# Mutating a minibinder against a PIN domain nuclease

The target is the PIN domain nuclease of a *Geodermatophilus* toxin-antitoxin system.

Target sequence: MIVLDASALLALINTEPGWDVVAREAASNDATISSVNYAEVLQKAARLGVPAEDVDGELDALGITVSHFGRLDARLAASFYRHRSGLSLADRVCLALARSLSSPAFTTDRIWRDWADDLAVEVRVIR

Starting minibinder: MIEEARAALEGMKTEEDMLEVARLLTKAFKSLGPDEPELLDEVISIGIEFYLKVQDDPDDPKRGIIKQAILYAMEDRAPDNPAVRELLASR

Predicted starting complex, target first:
């Protein structure tokens, strides 16, 4: 299983640097994104003129699921708060999902590597 | 699943059809185990035909992404298949 943040999924669907890494990993593994990070993807896609239906069609074609964000997920994400870490709430949501699934988190944000050991999450920076 | 993917491929005309074929192929690749070589061979055959039928469009990078993802899935499941290896070499 692999867990994508919004930046990793956006890289894939927009052919940004690192998209090929995400495509290969999603072909070889079950892949998921939190519904919170999915909302981020839809918001940014709309600003680029990409309809939500196009995003959904690509997710389905690539076998990328959207994972529910519930109360336990919220508690874990809250427990990942660190003063001045540079990790947004949405970042901690992705990291929490990855931790709960014992699966690597894929992102473009190199700051996540600084926290990987503390949060006990494997982090893969795609570019 | 396999008959559905083949029928969808045979009727494929639009981008929406292409995405549906890809969805069915991806689902099949992720659900079939190593104990099902004959079914895997059928899915690979459909996947190869899909890859060859989908036309690249420089104004629609989605086609390239989907073709490449299906090729990676075929490589992962059937790395020794001669047709799959030929497609990988011709990229």

All structures and outcomes here are computed predictions, and real binding may differ.

## Lysine 30 to phenylalanine, lysine 62 to leucine, glutamine 68 to isoleucine

The binder's Lys30, on helix 2, hydrogen-bonds to the target backbone at Ala26 and Asn29. On helix 4, its Lys62 and Gln68 touch the target's Glu58 and Trp19, respectively. What happens when all three become hydrophobic?

The candidate ranks far worse than the start, and the model cannot place it with confidence. Losing the lysine's hydrogen bonds may contribute, but the mutations' effects cannot be separated here.

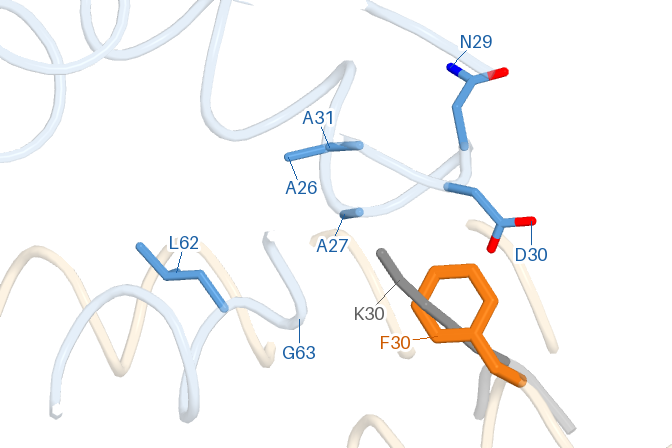
Lysine 30 to phenylalanine, overlaid on the earlier pose near the target's Ala26 and Asn29, with the old side chain gray, the new one orange and target residues blue. The close-ups each come from a single predicted structure, whose polar contacts are dashed; some don't hold up in repeat predictions, and the text doesn't count them.

## Leucine 19 to phenylalanine

Leu19, on binder helix 2, rests against the target's Gly57. How does an aromatic ring fare there?

Predicted affinity falls. Phe19 reaches the target's Glu58 as well as Gly57, and binder Ala69 meets target Leu62, but binder Tyr72 loses its hydrogen bond and packing with target Asp20. The larger ring may shift the binder at that contact's expense.

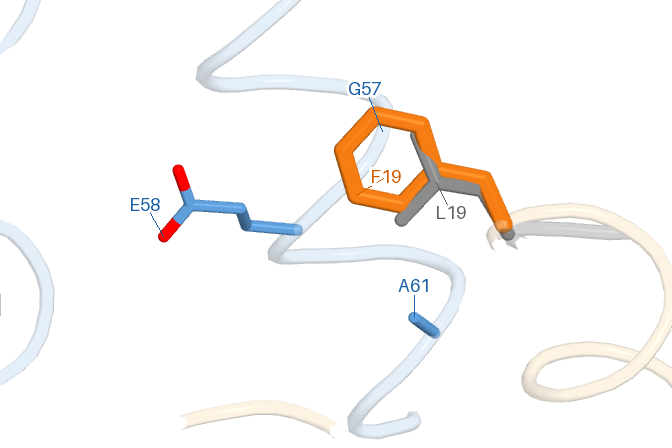
Leucine 19 to phenylalanine, beside the target's Gly57, Glu58 and Ala61.

## Alanine 73 to methionine

Ala73, on binder helix 4, only grazes the target's Ala27. What does a longer side chain do?

This candidate is more likely to bind, by the model, and becomes the running best. Met73 sits against the target's Ala27, its flexible, nonpolar chain probably filling space that alanine leaves open.

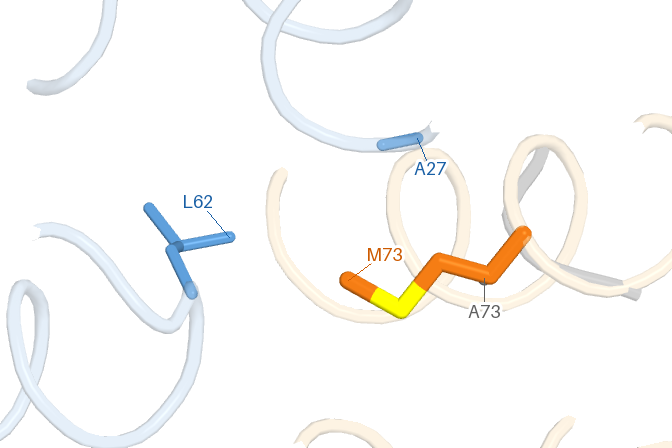
Alanine 73 to methionine, with the target's Ala27 and Leu62.

## Lysine 30 to tyrosine

The binder's Lys30 donates hydrogen bonds to the target backbone at Ala26 and Asn29. What if tyrosine takes its place?

Predicted binding is sharply reduced, and no reliable docking arrangement emerges. A hydroxyl on a rigid ring seems a poor substitute for a flexible, charged amine that can reach backbone carbonyls.

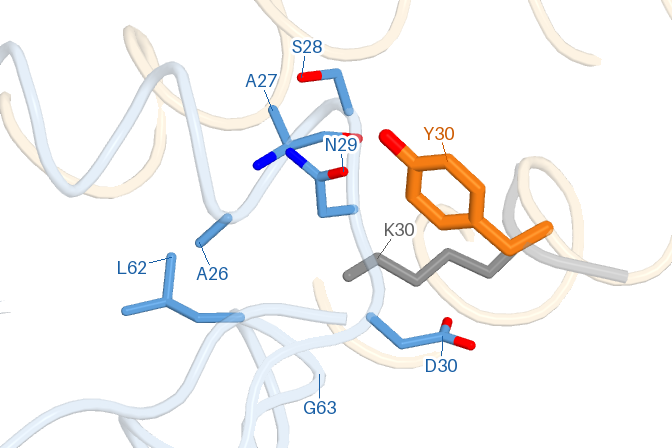
Lysine 30 to tyrosine, overlaid on the earlier pose near the target's Ala26 and Asn29.

## Isoleucine 65 to valine, glutamine 68 to methionine, alanine 69 to serine

On binder helix 4, Ile65 contacts the target's Leu12, Ile13, Thr15 and Trp19. Binder Gln68 also touches that tryptophan, while binder Ala69 skims the target's Ala27 and Leu62. How does this combination compare with the running best?

It ranks better, so all three mutations carry forward alongside Met73. Val65 nestles against the target's Leu12, Trp19 and Leu62, Met68 stays on the tryptophan, and Ser69 keeps alanine's light touch. Binder Pro61 also comes against target Thr15. A compact valine and a less polar methionine may fit this hydrophobic patch more closely, though no single mutation can be credited.

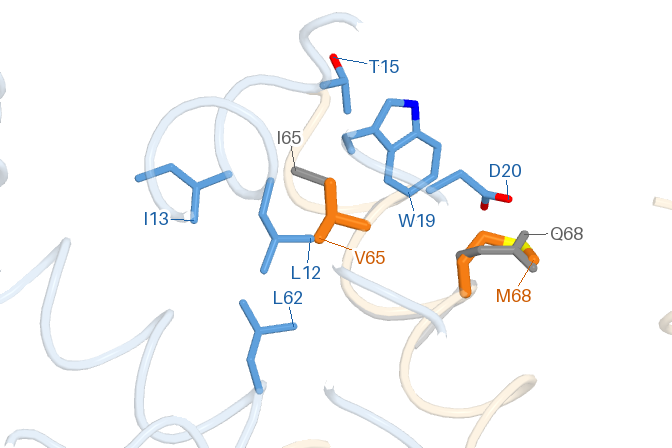
Isoleucine 65 to valine and glutamine 68 to methionine, near the target's Leu12, Trp19 and Leu62.

## Leucine 39 to lysine

Leu39, on binder helix 3, has no lasting contact with the target. Does a positive charge here matter?

Predicted binding is essentially unchanged, and the running best keeps leucine. Lys39 does not engage the target either, which probably explains the result.

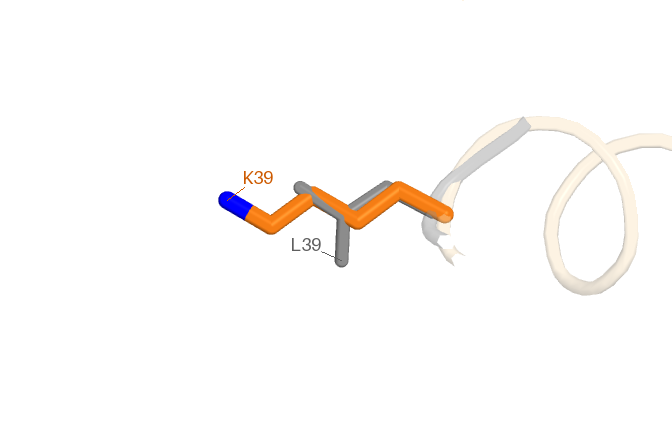
Leucine 39 to lysine, with no target residue close enough to draw.

## Proline 61 to serine, valine 65 to leucine, tyrosine 72 to serine

Along binder helix 4, Pro61 touches target Thr15, and Val65 meets the target's Leu12, Trp19 and Leu62. Binder Tyr72 lies across the target's Asp20, Ala23 and Arg24, hydrogen-bonding to the aspartate. What follows from changing all three?

Predicted affinity falls steeply, leaving the binder's placement uncertain. Serine is too short to cover the surface that tyrosine spans, a plausible cause, although the other mutations may share the blame.

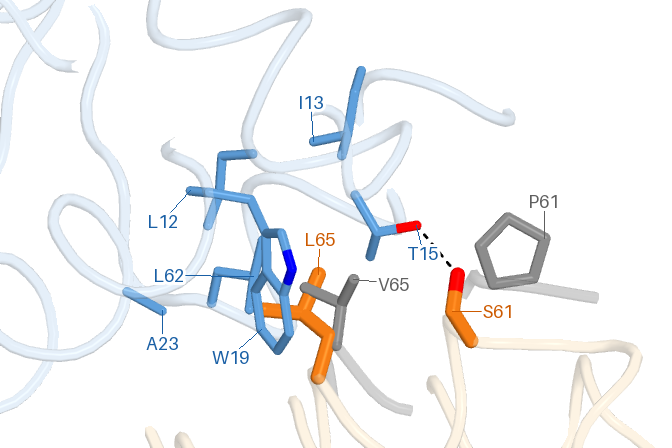
Valine 65 to leucine and proline 61 to serine, near the target's Leu12, Thr15 and Trp19.

## Alanine 22 to leucine, tyrosine 72 to aspartate, glutamate 75 to valine

Ala22, on binder helix 2, touches target Ala61. On binder helix 4, Tyr72 covers the target's Asp20, Ala23 and Arg24, and Glu75 forms a salt bridge with that arginine. How does this candidate fare?

By the model, it is far less likely to bind, and it has no dependable pose. Asp72 could repel the target's Asp20, Val75 cannot form a salt bridge, and Leu22 may crowd a close fit. Any of these could contribute.

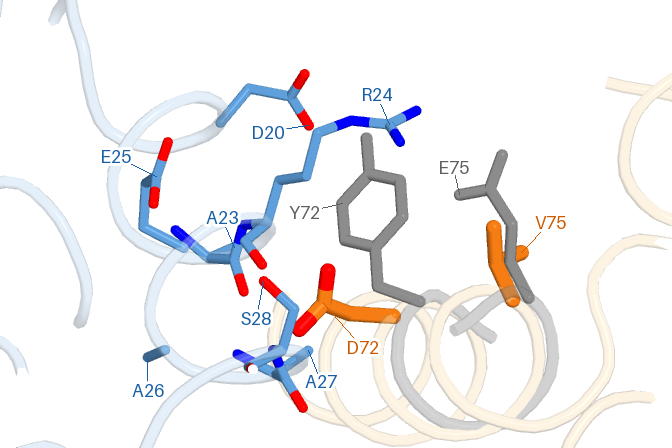
Tyrosine 72 to aspartate and glutamate 75 to valine, overlaid on the earlier pose near the target's Asp20, Ala23 and Arg24.

## Isoleucine 44 to valine

Ile44, on binder helix 3, makes no consistent target contact. What does trimming it by one carbon do?

The candidate ranks about level with the running best and is not kept. Val44 also stays off the interface, and the fold appears to tolerate it.

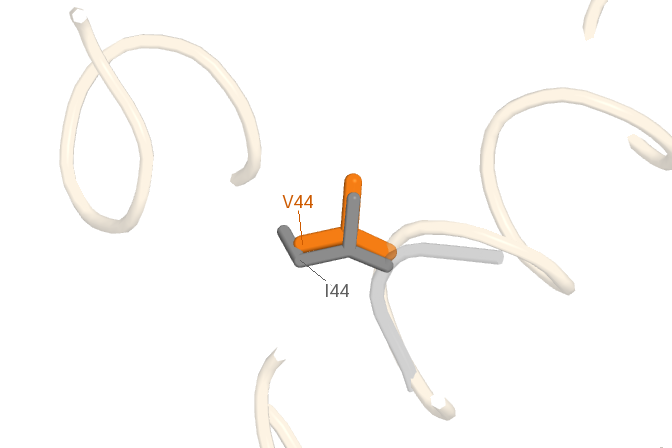
Isoleucine 44 to valine, with no target residue in drawing range.

## Lysine 62 to glutamate, serine 69 to methionine, aspartate 76 to glutamate

On binder helix 4, Lys62 leans on target Glu58, Ser69 brushes the target's Ala27 and Leu62, and Asp76 touches target Ser28. What is the net effect of a charge reversal and two longer side chains?

Predicted binding is reduced. Met69 spreads over the target's Ala23, Ala26, Ala27 and Leu62, and Glu76 adds a hydrogen bond to target Ser28. However, Glu62 puts negative charge beside target Glu58, and binder Ile66 loses its packing against target Leu62. Repulsion and displaced packing may outweigh the gains.

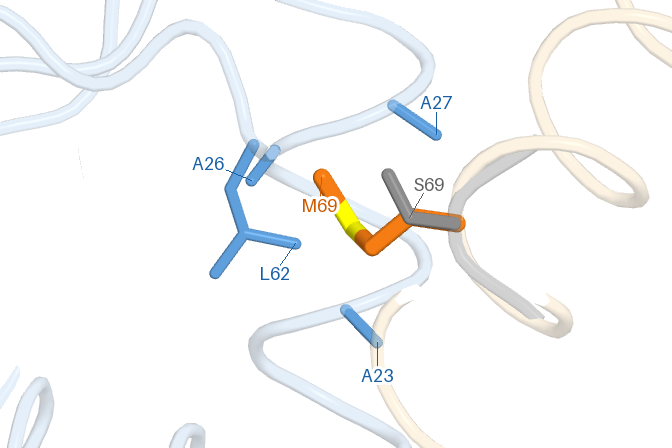
Serine 69 to methionine, with the target's Ala23, Ala26, Ala27 and Leu62.

## Leucine 52 to asparagine

Leu52, on binder helix 3, lacks a regular partner on the target. How does a polar replacement compare?

Predicted affinity holds roughly steady, and the running best stands. Asn52 finds no partner either, so the target presumably meets much the same surface.

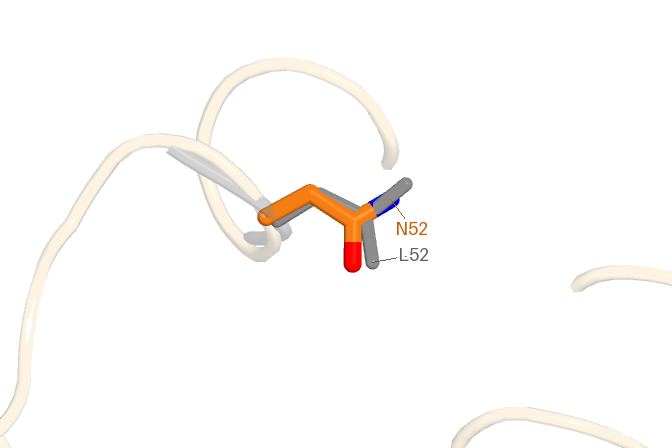
Leucine 52 to asparagine, with no target residue near enough to show.

## Lysine 30 to isoleucine

The binder's Lys30 reaches the backbone of the target's Ala26 and Asn29, where a helix gives way to a loop. What does a branched aliphatic side chain do there?

The candidate ranks far worse, with no trustworthy placement on the target. Isoleucine is much smaller than tyrosine, so their shared problem is probably the missing amine rather than aromatic bulk.

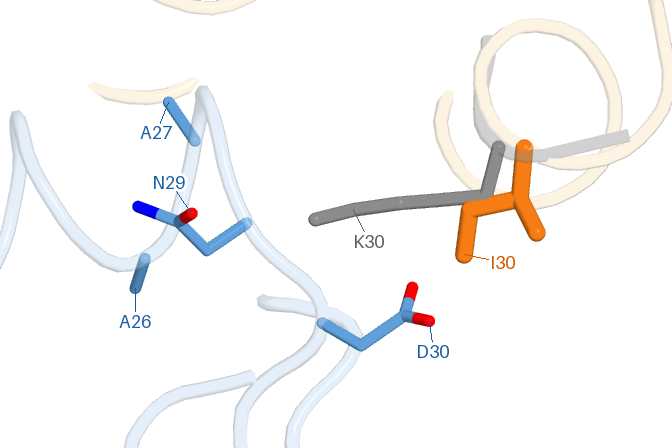
Lysine 30 to isoleucine, overlaid on the earlier pose near the target's Ala26 and Asn29.

## Aspartate 60 to asparagine

Asp60 sits in a binder loop without persistent target contact. Does removing its charge make a difference?

The model finds this candidate about as likely to bind, and aspartate stays. Asn60 forms no stable contact, and the charge seems to matter little.

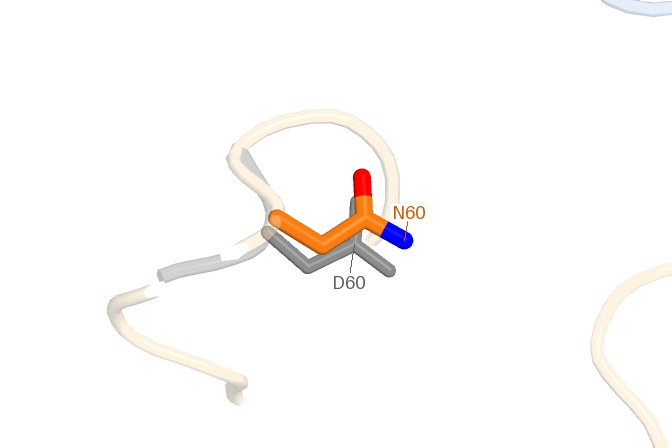
Aspartate 60 to asparagine, with no target residue close enough to appear.

## Alanine 22 to isoleucine, lysine 30 to leucine, valine 65 to isoleucine

Binder Ala22 touches target Ala61, binder Lys30 hydrogen-bonds to the target backbone, and binder Val65 contacts the target's Leu12, Trp19 and Leu62. What comes of these mutations together?

Predicted affinity drops sharply, and the model settles on no convincing complex. Losing Lys30 is the leading suspect, since replacing it alone with tyrosine or isoleucine has a similar effect. The costs of the other mutations remain unknown.

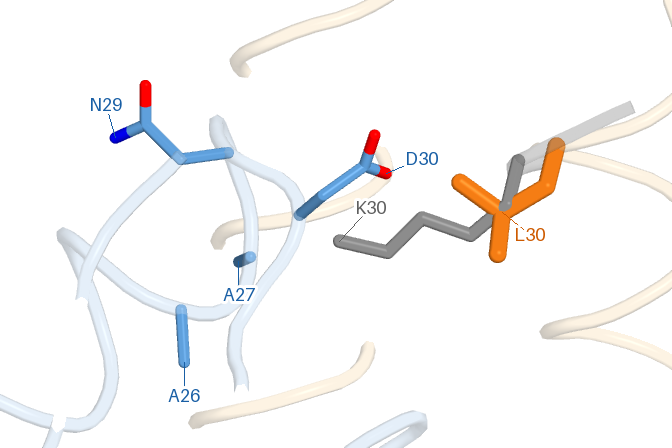
Lysine 30 to leucine, overlaid on the earlier pose near the target's Ala26 and Asn29.

## Isoleucine 44 to valine, isoleucine 66 to valine, aspartate 80 to asparagine

Ile66, on binder helix 4, presses against target Leu62. The binder's Ile44 and loop residue Asp80 have no lasting target contacts. Where does this candidate rank?

It ranks about the same and is not carried forward. Val66 only skims the target's Ala61 and Leu62, while binder Arg77 gains a hydrogen bond to the backbone of target Ala27. The loss and gain may offset each other.

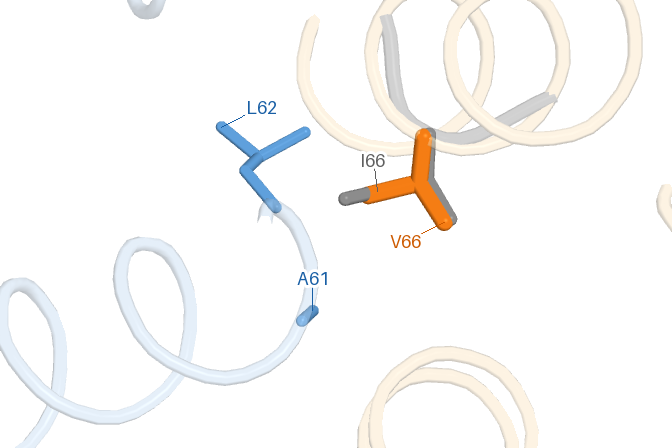
Isoleucine 66 to valine, beside the target's Ala61 and Leu62.

## Valine 65 to arginine

The binder's Val65 sits among the target's Leu12, Trp19 and Leu62. What happens with a long, positively charged side chain?

The candidate ranks worse. Arg65 hydrogen-bonds to the target's Thr15 and the backbone of its Leu12 and Ile13, and forms a salt bridge with its Glu58. The binder's Thr26 and Ile66 also gain packing. Yet valine's hydrophobic contacts disappear, as do the contacts of the binder's Pro61 and Lys62 and the hydrogen bond from its Tyr72. The new polar bonds apparently do not repay that disruption.

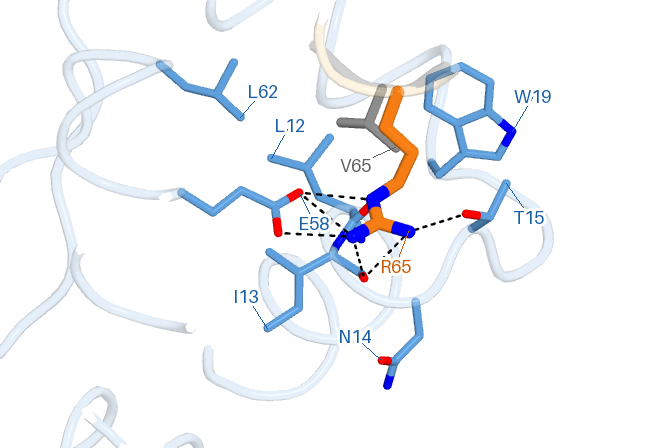
Valine 65 to arginine, among the target's Leu12, Ile13, Thr15, Trp19 and Glu58.

## Alanine 8 to isoleucine

Ala8, on binder helix 1, makes no sustained target contact. What does extra bulk do here?

Predicted binding is practically unchanged, so alanine remains. Ile8 stays off the interface, and binder Ile66 shifts from the target's Leu62 to its Ala61, seemingly an even trade.

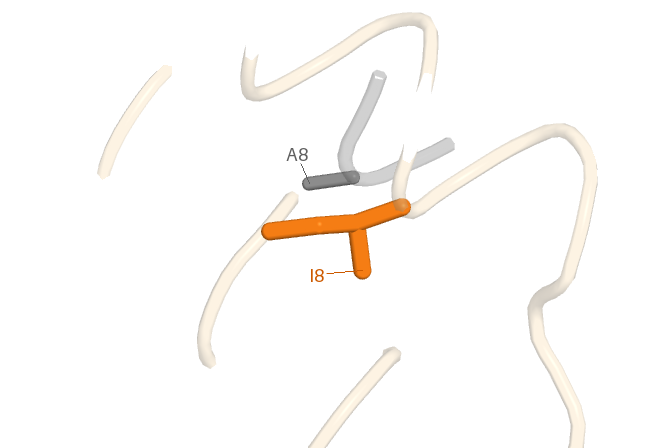
Alanine 8 to isoleucine, with no target residue near enough to draw.

## Glutamine 55 to glutamate

Gln55 lies in a binder loop with no regular target partner. How does a negative charge affect the ranking?

The ranking hardly moves, and the running best is retained. Glu55 likewise has no partner, so its charge probably has little influence on the target.

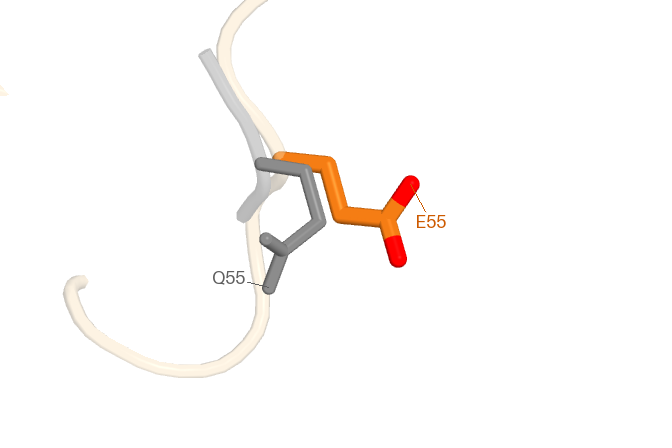
Glutamine 55 to glutamate, with no target residue within drawing distance.

## The final design and what the target wants

The overall best combines isoleucine 65 to valine, glutamine 68 to methionine, alanine 69 to serine and alanine 73 to methionine. It ranks better than the start, and its interface is predicted with confidence.

Final sequence: MIEEARAALEGMKTEEDMLEVARLLTKAFKSLGPDEPELLDEVISIGIEFYLKVQDDPDDPKRGVIKMSILYMMEDRAPDNPAVRELLASR

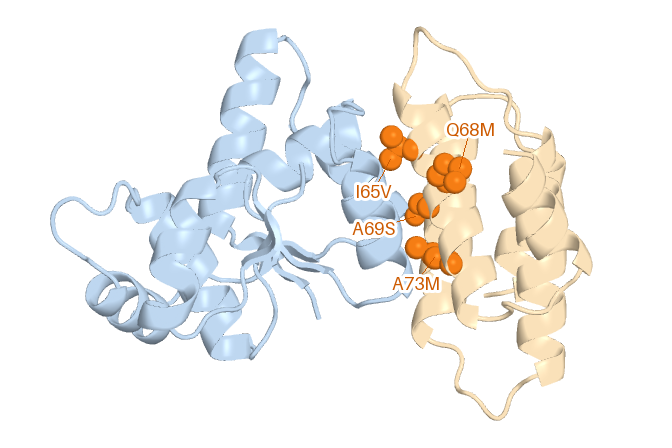
The whole final complex, with the target pale blue, the binder pale orange and side chains that differ from the start as orange spheres.

The predictions favor an interface carried by binder helices 2 and 4. On helix 2, the clearest preference is for Lys30, bonded to the target backbone at Ala26 and Asn29: every candidate replacing it ranks far worse. The binder's Ala22, Arg23 and Thr26 meet the target's Asp60 and Ala61, though none is tested alone.

On helix 4, the predictions favor nonpolar side chains that fit their sites. Methionine at binder position 73, against target Ala27, is the only gain traced to one mutation. Compact Val65 and flexible Met68, beside target Trp19, are supported as a group with Ser69. The model also appears to favor keeping the binder's aromatic Tyr72 over target Asp20, its acidic Glu75 by target Arg24, and its basic Lys62 by target Glu58, although these are changed only in combinations.

The predictions argue against phenylalanine at binder position 19, arginine at 65 and, more tentatively, acidic residues facing the target's Asp20 or Glu58. Mutations away from the interface make little difference, and added contacts are best avoided when they displace the existing packing and hydrogen bonds.